Target, a nucleotidyltransferase: MKEDSVYLNHILDSIKNVFSDTKNFTLEKFLGNRQVKDAVTRNVEIIGEAVKRLSKETQQDYSDVPWQKIARTRDMLIHHYFDVDDQQLWKIVEDDLPKLKVSIEKILNKNI

Starting binder, a nanobody (VHH) of 112 residues: EVQLVESGGGLVQAGGSLRLSCVASGIVGRLPYMAWYRQPPGNERDWVATIVGDDTDYADSVKGRFTVSRDNAKNTLYLQMNSLEPEDTATYYCWDDRREIWGQGTLVTVSS

A model of the two together, with the target as the first chain:
Amino acid sequence: MKEDSVYLNHILDSIKNVFSDTKNFTLEKFLGNRQVKDAVTRNVEIIGEAVKRLSKETQQDYSDVPWQKIARTRDMLIHHYFDVDDQQLWKIVEDDLPKLKVSIEKILNKNI
Amino acid sequence: EVQLVESGGGLVQAGGSLRLSCVASGIVGRLPYMAWYRQPPGNERDWVATIVGDDTDYADSVKGRFTVSRDNAKNTLYLQMNSLEPEDTATYYCWDDRREIWGQGTLVTVSS
Repeated sequence: MKEDSVYLNHILDSIKNVFSDTKNFTLEKFLGNRQVKDAVTRNVEIIGEAVKRLSKETQQDYSDVPWQKIARTRDMLIHHYFDVDDQQLWKIVEDDLPKLKVSIEKILNKNI
Repeated sequence: EVQLVESGGGLVQAGGSLRLSCVASGIVGRLPYMAWYRQPPGNERDWVATIVGDDTDYADSVKGRFTVSRDNAKNTLYLQMNSLEPEDTATYYCWDDRREIWGQGTLVTVSS
């Protein structure tokens, strides 16, 4: 069994990579940059995998985080059950990842 | 390039109110995750409040007295500070998490 903090830090690092890769991007710039789209997709997959490896206790203790939705997004990217189009991926970058980052930071710094 | 400029600081009597503004210029894209920090004289920079999407969170010491908000059309972050106490005396800094930039700060002095 691995420590949840390892997976939480993987999530945080992957979010930071996405933000670095998309710094000052608009949707239009994102749509036109295949390499950045591929990098973001890979980092979102890493995030979802790390979420799936988090203990049930951590997921229950911080149940306001949409752990199932995050894992489901990874599954869609891997198994192609639904196409996650580039606009949906951009919404993840702009809306979901900042919220997740705040949540991960709170879990790692539980003495806030 | 991108700059954050705080304003609205000044001298106020205990029990008073101030409203701080942080204007972001040169922005391409959105500002989904922003925060206020403060640095009391001779101390380290402390977290005050965060806004991510429509969600807000506050340090225990300011809950119920401070309100963070923003105007996305103006790329402006606000901090409404009510019931100010001398312990609120600090330089207040705006933070854009996505781009990892700080503003220059605005000084708030609360006299007894």

The site is mostly helical. One stretch of the target supplies F19, T22 and K23, followed by a loop bearing N24, F25 and T26. Another runs from W90 to K106, where nonpolar P98 and V102 lie among acids (E94, D95, E105) and lysines (K99, K101, K106). Numbering is sequential along each chain, with no antibody scheme applied. All structures and effects on binding here are a model's predictions, not measurements.

The nanobody starts with all three of its binding loops on this surface. In CDR1, V28 rests on target N24, R30 pairs with target E94 and D95, P32 lies on target P98, and Y33 covers target K101 and V102 while hydrogen bonding to E105. In CDR2, V52 sits against target P98, K99 and V102, and D57 pairs with target K106. In CDR3, residues 97 to 99 reach target K101, F19 and the segment from T22 to N24. Each mutant is made from the best design so far, the incumbent, and compared with it.

The first mutant changes D to E at position 97 and R to Q at position 99. By the model's reckoning, it is a weaker binder than the incumbent. Binder D97 forms a salt bridge with target K101, close to the like charge of E105, and binder R99 lies on target K23 and hydrogen bonds to N24. The mutant has no reliable placement on the target, so its contacts cannot be read.

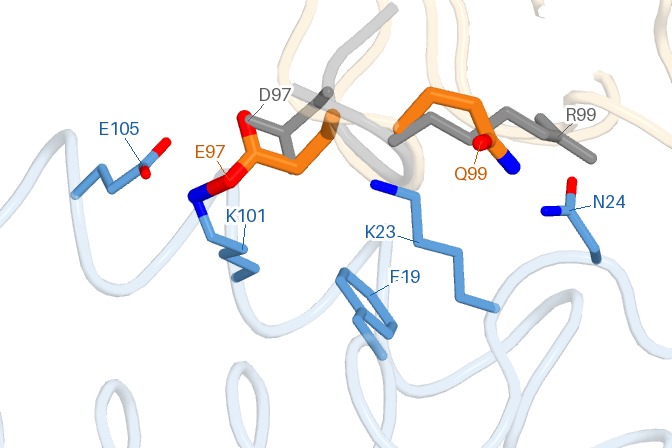
D to E at position 97 and R to Q at position 99 near target K23, N24, K101 and E105, with old side chains gray, new ones orange and target residues blue. Dashes in these pictures mark polar contacts in a single prediction; the text goes by what most predictions agree on, which may be fewer bonds.

With V to L at position 28 and G to K at position 53, the predicted interaction suffers badly. Binder V28 rests on target N24, and G53 only grazes target K99. The model cannot dock the mutant with confidence. A lysine placed beside K99 could be repelled, though the longer leucine may also be responsible.

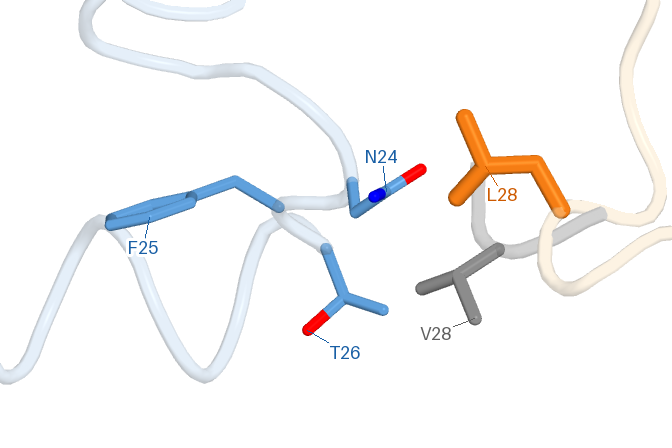
V to L at position 28, beside target N24, F25 and T26.

Changing D to N at position 97 and R to Y at position 98 raises the predicted affinity above the incumbent's. Binder N97 trades the salt bridge with target K101 for a hydrogen bond, removing a negative charge from near E105. Y98 keeps the arginine's contact with target F19 and hydrogen bond to T22, and adds packing on K23 and a bond to the T22 backbone. A ring with a polar tip seems to suit this partly nonpolar patch. Both mutations are carried forward.

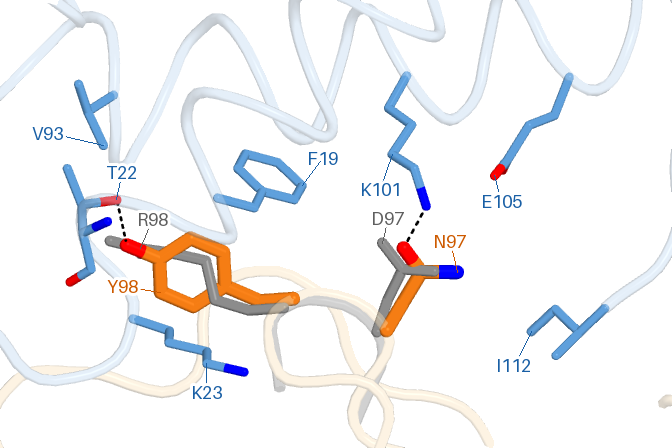
R to Y at position 98 and D to N at position 97, with target F19, T22, K23, K101 and E105.

A mutant with V to I at position 28 and Y back to R at position 98 is expected to bind far worse. At binder position 28, contact shifts from target F25 and T26 to N24 and T26. R98 gives up target K23 and the bond to the T22 backbone. This suggests that the tyrosine matters, although the isoleucine may share in the loss.

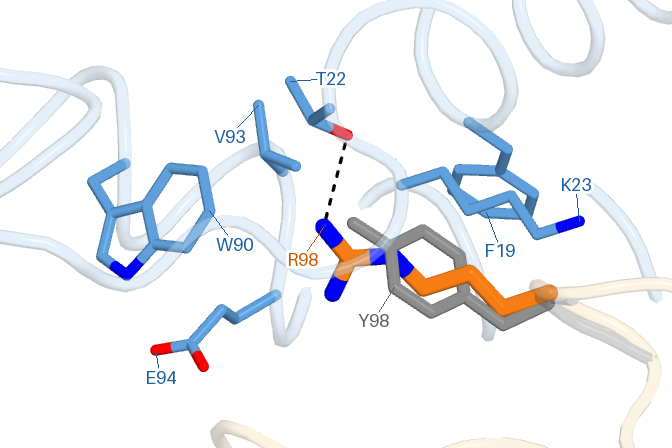
Y to R at position 98, with target F19, T22 and K23.

Substituting V to A at position 52 and Y to F at position 98 gives, by the model's estimate, a much weaker binder. Binder A52 reaches only target P98, where valine also covers K99 and V102. F98 stays on target F19 but leaves K23 and, lacking a hydroxyl, makes no hydrogen bonds to T22. The salt bridge from binder R30 to target D95 also goes.

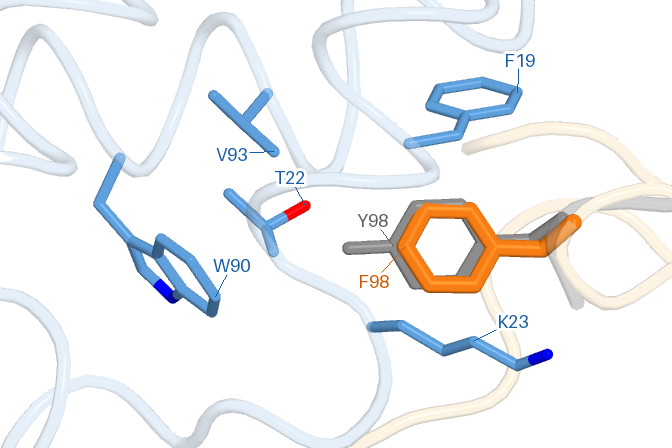
Y to F at position 98, with target F19, T22, K23 and V93.

The modelled interaction benefits from G to P at position 53 together with D to R at position 57. Where glycine offers almost no surface, binder P53 packs against target D95 and P98, and it may also stiffen CDR2. R57 forgoes the salt bridge with target K106 to lie on V102 and hydrogen bond to S103. Elsewhere, binder D54 gains a salt bridge with target K99, and binder R99 packs on target K23. The pair joins the incumbent.

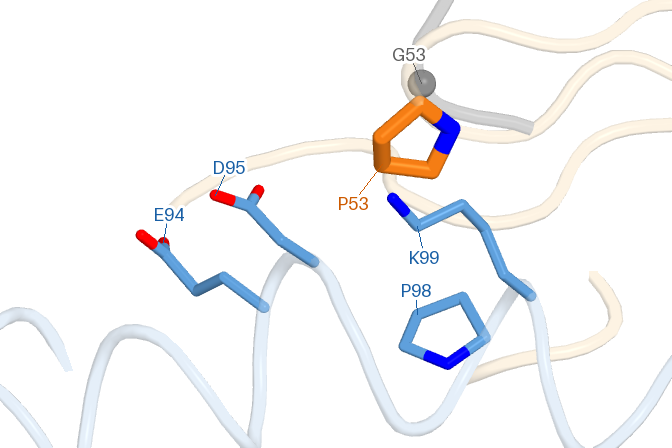
G to P at position 53, with target E94, D95, P98 and K99.

After N to D at position 97 and R to K at position 99, the computed affinity sinks far below the incumbent's. Binder D97 recovers its salt bridge with target K101, and binder K99 keeps the arginine's contacts with target K23 while adding a hydrogen bond to N24. Only the packing of binder Y33 on target P98 is lost, so the contacts hardly explain so large a fall. The return of an acid near target E105 is one possible cost.

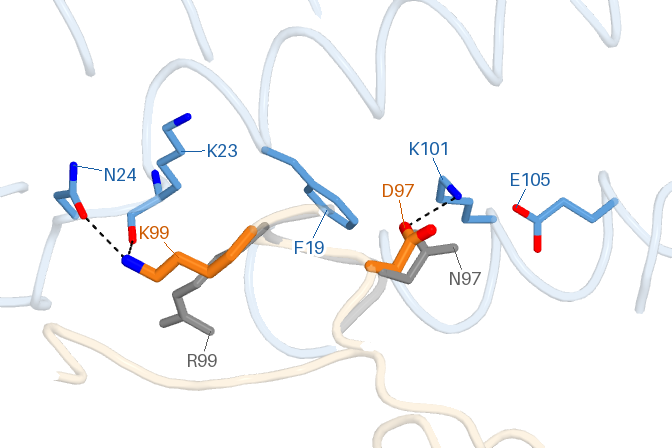
R to K at position 99 and N to D at position 97, with target K23, N24, K101 and E105.

The mutant carrying V to P at position 28 and P to S at position 53 is predicted to bind worse. Binder P28 touches target N24 and F25 just as valine does. S53, however, only brushes the helix on which proline packs, and binder D54 loses its salt bridge with target K99 while R30 stops packing on target E94. The visible damage points mainly to position 53.

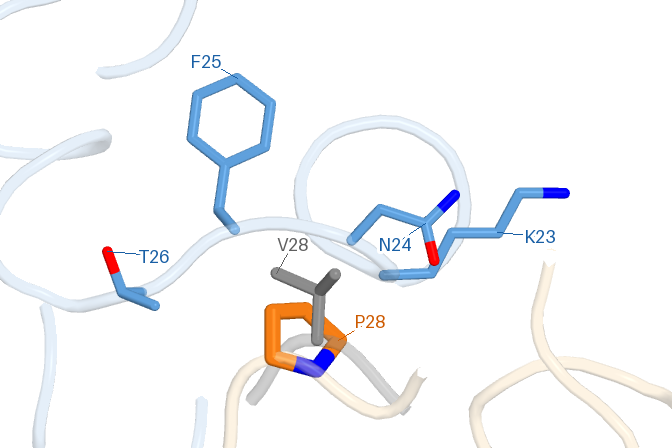
V to P at position 28, with target K23, N24, F25 and T26.

Next come N to G at position 97 and Y to I at position 98, which the model reckons make a weaker binder. Binder G97 has no side chain to offer target K101, and I98 keeps target F19 and K23 but loses all contact with T22. Binder Y33 picks up target F19 and a hydrogen bond to K101, yet binder V28, P32 and W47 come away from target F25, P98 and I112, respectively.

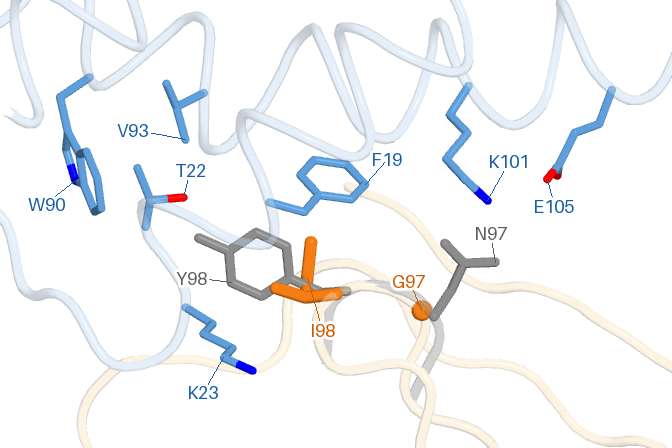
Y to I at position 98 and N to G at position 97, with target F19, T22, K23 and K101.

With R to K at position 30 and P to I at position 32, the predicted interaction benefits. Binder K30 preserves both the packing and the salt bridge with target E94. I32 holds target P98 and extends to E94, plausibly covering the nonpolar stem of that glutamate. A hydrogen bond to the backbone of target K23 passes from binder R99 to Y98. Both mutations are kept, their separate shares unknown.

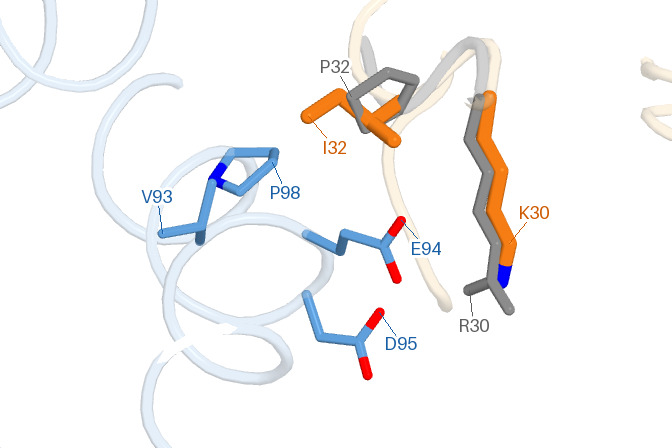
P to I at position 32 and R to K at position 30, with target V93, E94, D95 and P98.

Changing K to H at position 30 and I to W at position 32 drops the expected affinity well below the incumbent's. Binder H30, shorter and mostly uncharged, loses target E94 and finds no lasting partner. W32 meets the same target residues as isoleucine despite its bulk, and binder Y98 loses its bond to the backbone of target K23. The missing salt bridge is a likely contributor.

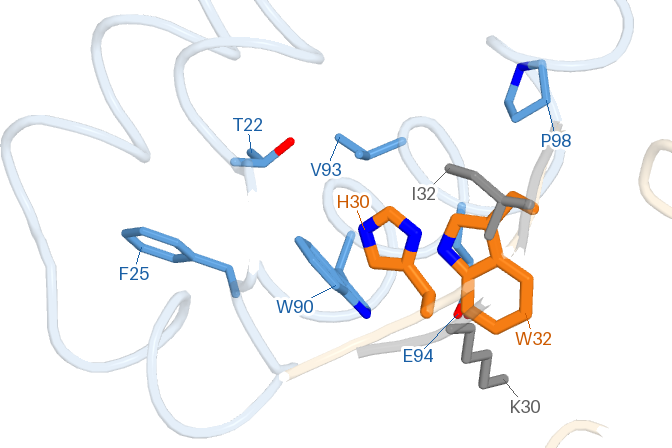
I to W at position 32 and K to H at position 30, with target W90, V93, E94 and P98.

A mutant with P to M at position 53 and D to N at position 54 binds far worse in the model. Binder M53 stays on target D95 but exchanges P98 for K99. Neutral N54 cannot keep the salt bridge with target K99 and makes no persistent contact, while binder R57 slips off target V102. An acid-to-amide swap thus appears to cost an interaction here, whereas at position 97 a hydrogen bond survives it.

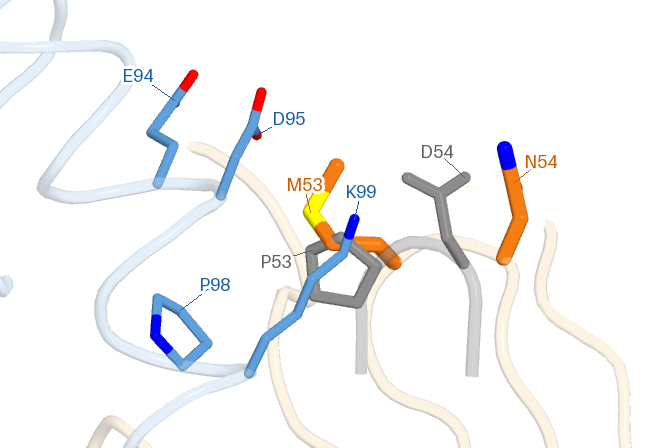
P to M at position 53 and D to N at position 54, with target D95, P98 and K99.

By the model's reckoning, V to L at position 52 with R to L at position 57 yields a much weaker binder. Binder L52 has the same three partners as valine, but L57 scarcely reaches target V102. Binder P53 leaves target D95 and P98, and K30 stops packing on target E94, against a new hydrogen bond from binder T50 to the backbone of target I112. The larger residue at position 52 may push its neighbor off the helix.

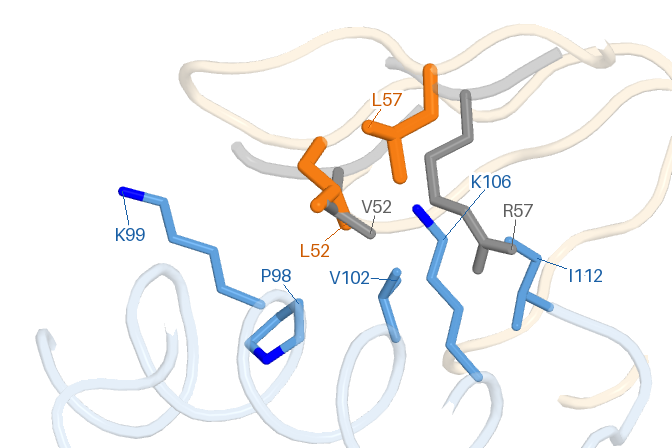
V to L at position 52 and R to L at position 57, with target P98, K99, V102 and K106.

The computed interaction suffers heavily with V to E at position 28 and Y to F at position 98. Binder E28 replaces packing on target N24 and F25 with a backbone hydrogen bond to N24. F98 lies on target F19 and V93, without the tyrosine's bonds to T22 and K23. Binder Y33 gains target F19 and R99 bonds to target K23, but binder K30 and P53 lose their packing on target E94 and P98, respectively.

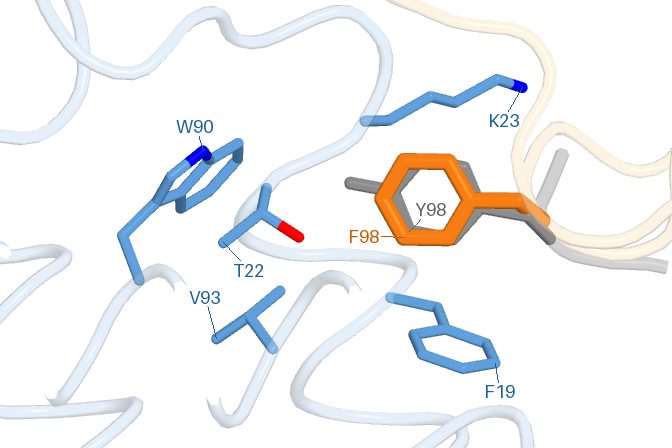
Y to F at position 98, with target F19, T22, K23 and V93.

Combining T to L at position 50 with Y to I at position 98 sends the predicted affinity far below the incumbent's. Binder T50 lies just within reach of target V102, while Y98 is closely engaged with target F19, T22 and K23. No trustworthy complex emerges. Isoleucine at position 98 still allowed one in an earlier mutant, so leucine at position 50 may add trouble of its own.

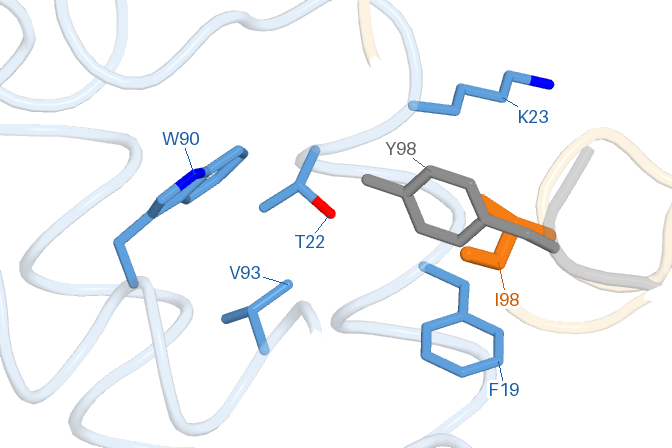
Y to I at position 98, with the mutant overlaid on the incumbent's pose beside target F19, T22 and K23.

The mutant with G to A at position 29 and R to F at position 99 is expected to bind much more weakly. Binder G29 skims target F25, and alanine makes no stable contact. Binder F99 packs on target K23, which the arginine by now only grazes. These small differences do not account for the result, though CDR1 may need the backbone freedom of glycine.

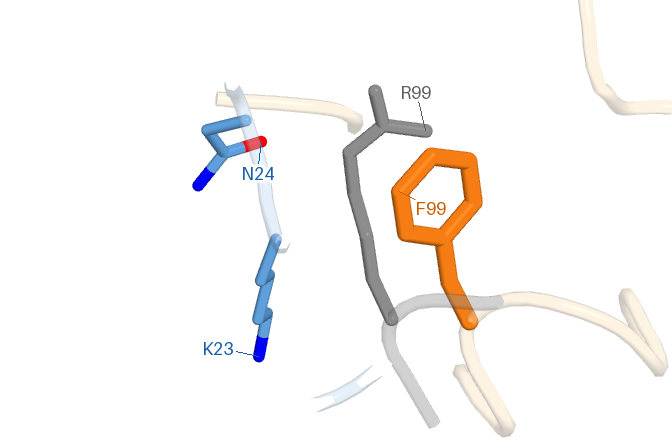
R to F at position 99, beside target K23 and N24.

For G to R at position 29 with Y to F at position 98, the model again gives a far weaker binder. Binder R29 looks productive: it packs on target W90, pairs with E94 and hydrogen bonds to the backbone of T22 and F25. Yet F98, lying on target F19, K23 and V93, lacks the tyrosine's hydrogen bonds, and binder V28, K30 and P53 lose packing on target F25, E94 and P98, respectively. The new contacts apparently fail to repay the ones displaced.

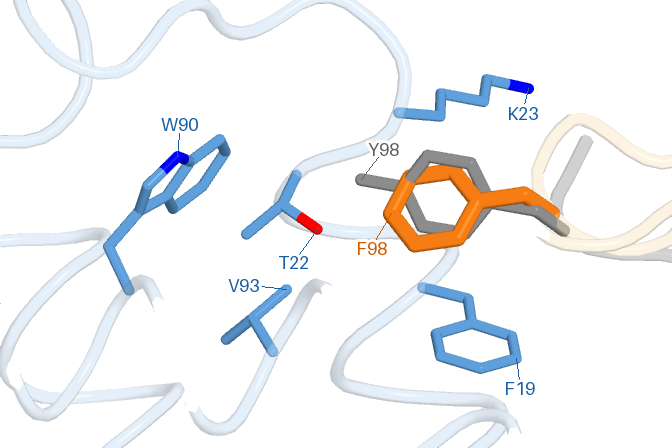
Y to F at position 98, shown among target F19, T22, K23, W90 and V93.

With I to E at position 32 and Y to Q at position 33, the modelled interaction suffers severely. In the incumbent, binder I32 covers target E94 and P98, and Y33 spans target P98, K101, V102 and E105, hydrogen bonding to the last. The mutant's position on the target is uncertain. It presumably pays for bringing an acid beside E94, for removing a broad aromatic surface, or for both.

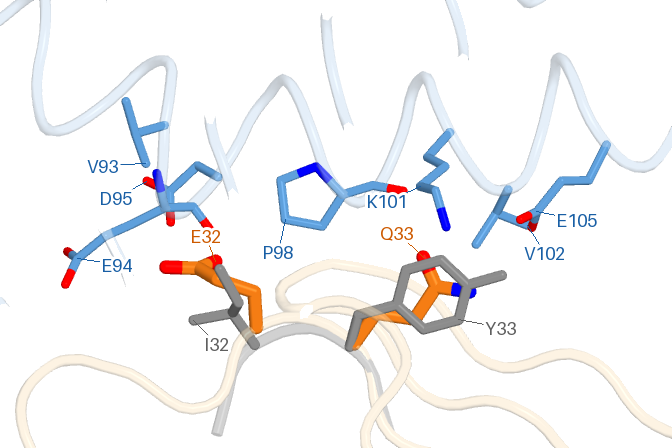
Y to Q at position 33 and I to E at position 32, with the mutant overlaid on the incumbent's pose beside target E94, P98, K101, V102 and E105.

Changing I to V at position 32 and Y to A at position 98 leaves the predicted affinity far below the incumbent's. The model finds no convincing arrangement of the two proteins. Valine only trims the side chain lying on target E94 and P98, whereas alanine removes the ring and hydroxyl that engage target F19, T22 and K23, which is likely the greater loss.

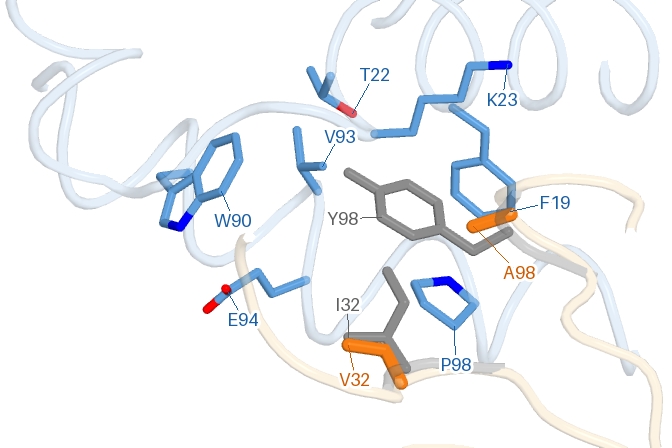
Y to A at position 98 and I to V at position 32, with the mutant overlaid on the incumbent's pose beside target F19, T22, K23, E94 and P98.

The best design overall is the remaining incumbent: EVQLVESGGGLVQAGGSLRLSCVASGIVGKLIYMAWYRQPPGNERDWVATIVPDDTRYADSVKGRFTVSRDNAKNTLYLQMNSLEPEDTATYYCWDNYREIWGQGTLVTVSS

It carries R to K at position 30, P to I at 32, G to P at 53, D to R at 57, D to N at 97 and R to Y at 98. It is predicted to bind far better than the starting nanobody, through a confidently modelled interface.

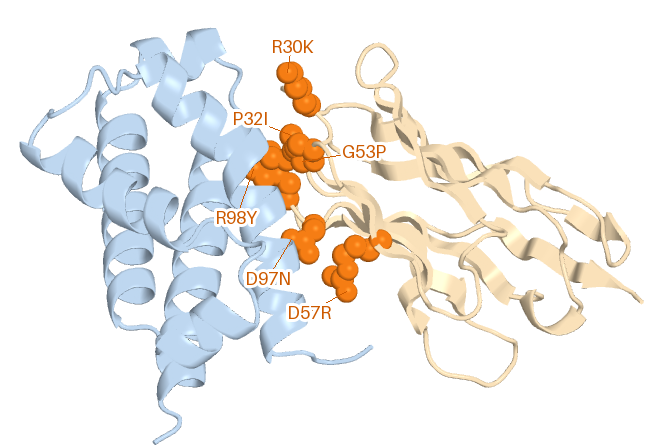
The whole final complex, with the target pale blue, the binder pale orange and the side chains that differ from the start as orange spheres.

Because the mutations come in pairs, the preference at any one position is an inference. The predictions most consistently favor tyrosine at binder position 98, with a ring for target F19 and a hydrogen-bonding tip for T22 and the K23 backbone. Every mutant that replaces it with R, F, I or A fares worse. They also favor covering target P98 and V102 with closely fitted side chains: isoleucine at binder position 32, tyrosine at 33, valine at 52 and proline at 53. Around this core, the favored binder has lysine at 30 for target E94, aspartate at 54 for target K99, arginine at 57 lying on target V102, and neutral asparagine at 97, where target K101 has the acidic neighbor E105. Binder V28 on the target's N24 and F25, and framework W47 on target I112, complete the edges.

The predictions argue against acids at binder positions 32 and 97, against removing the charges at 30 and 54, and against either shrinking or enlarging V52. No replacement of binder V28, G29 or R99 appears in an improved mutant. Above all, they favor additions that leave the existing packing and hydrogen bonds in place over new contacts won at their expense.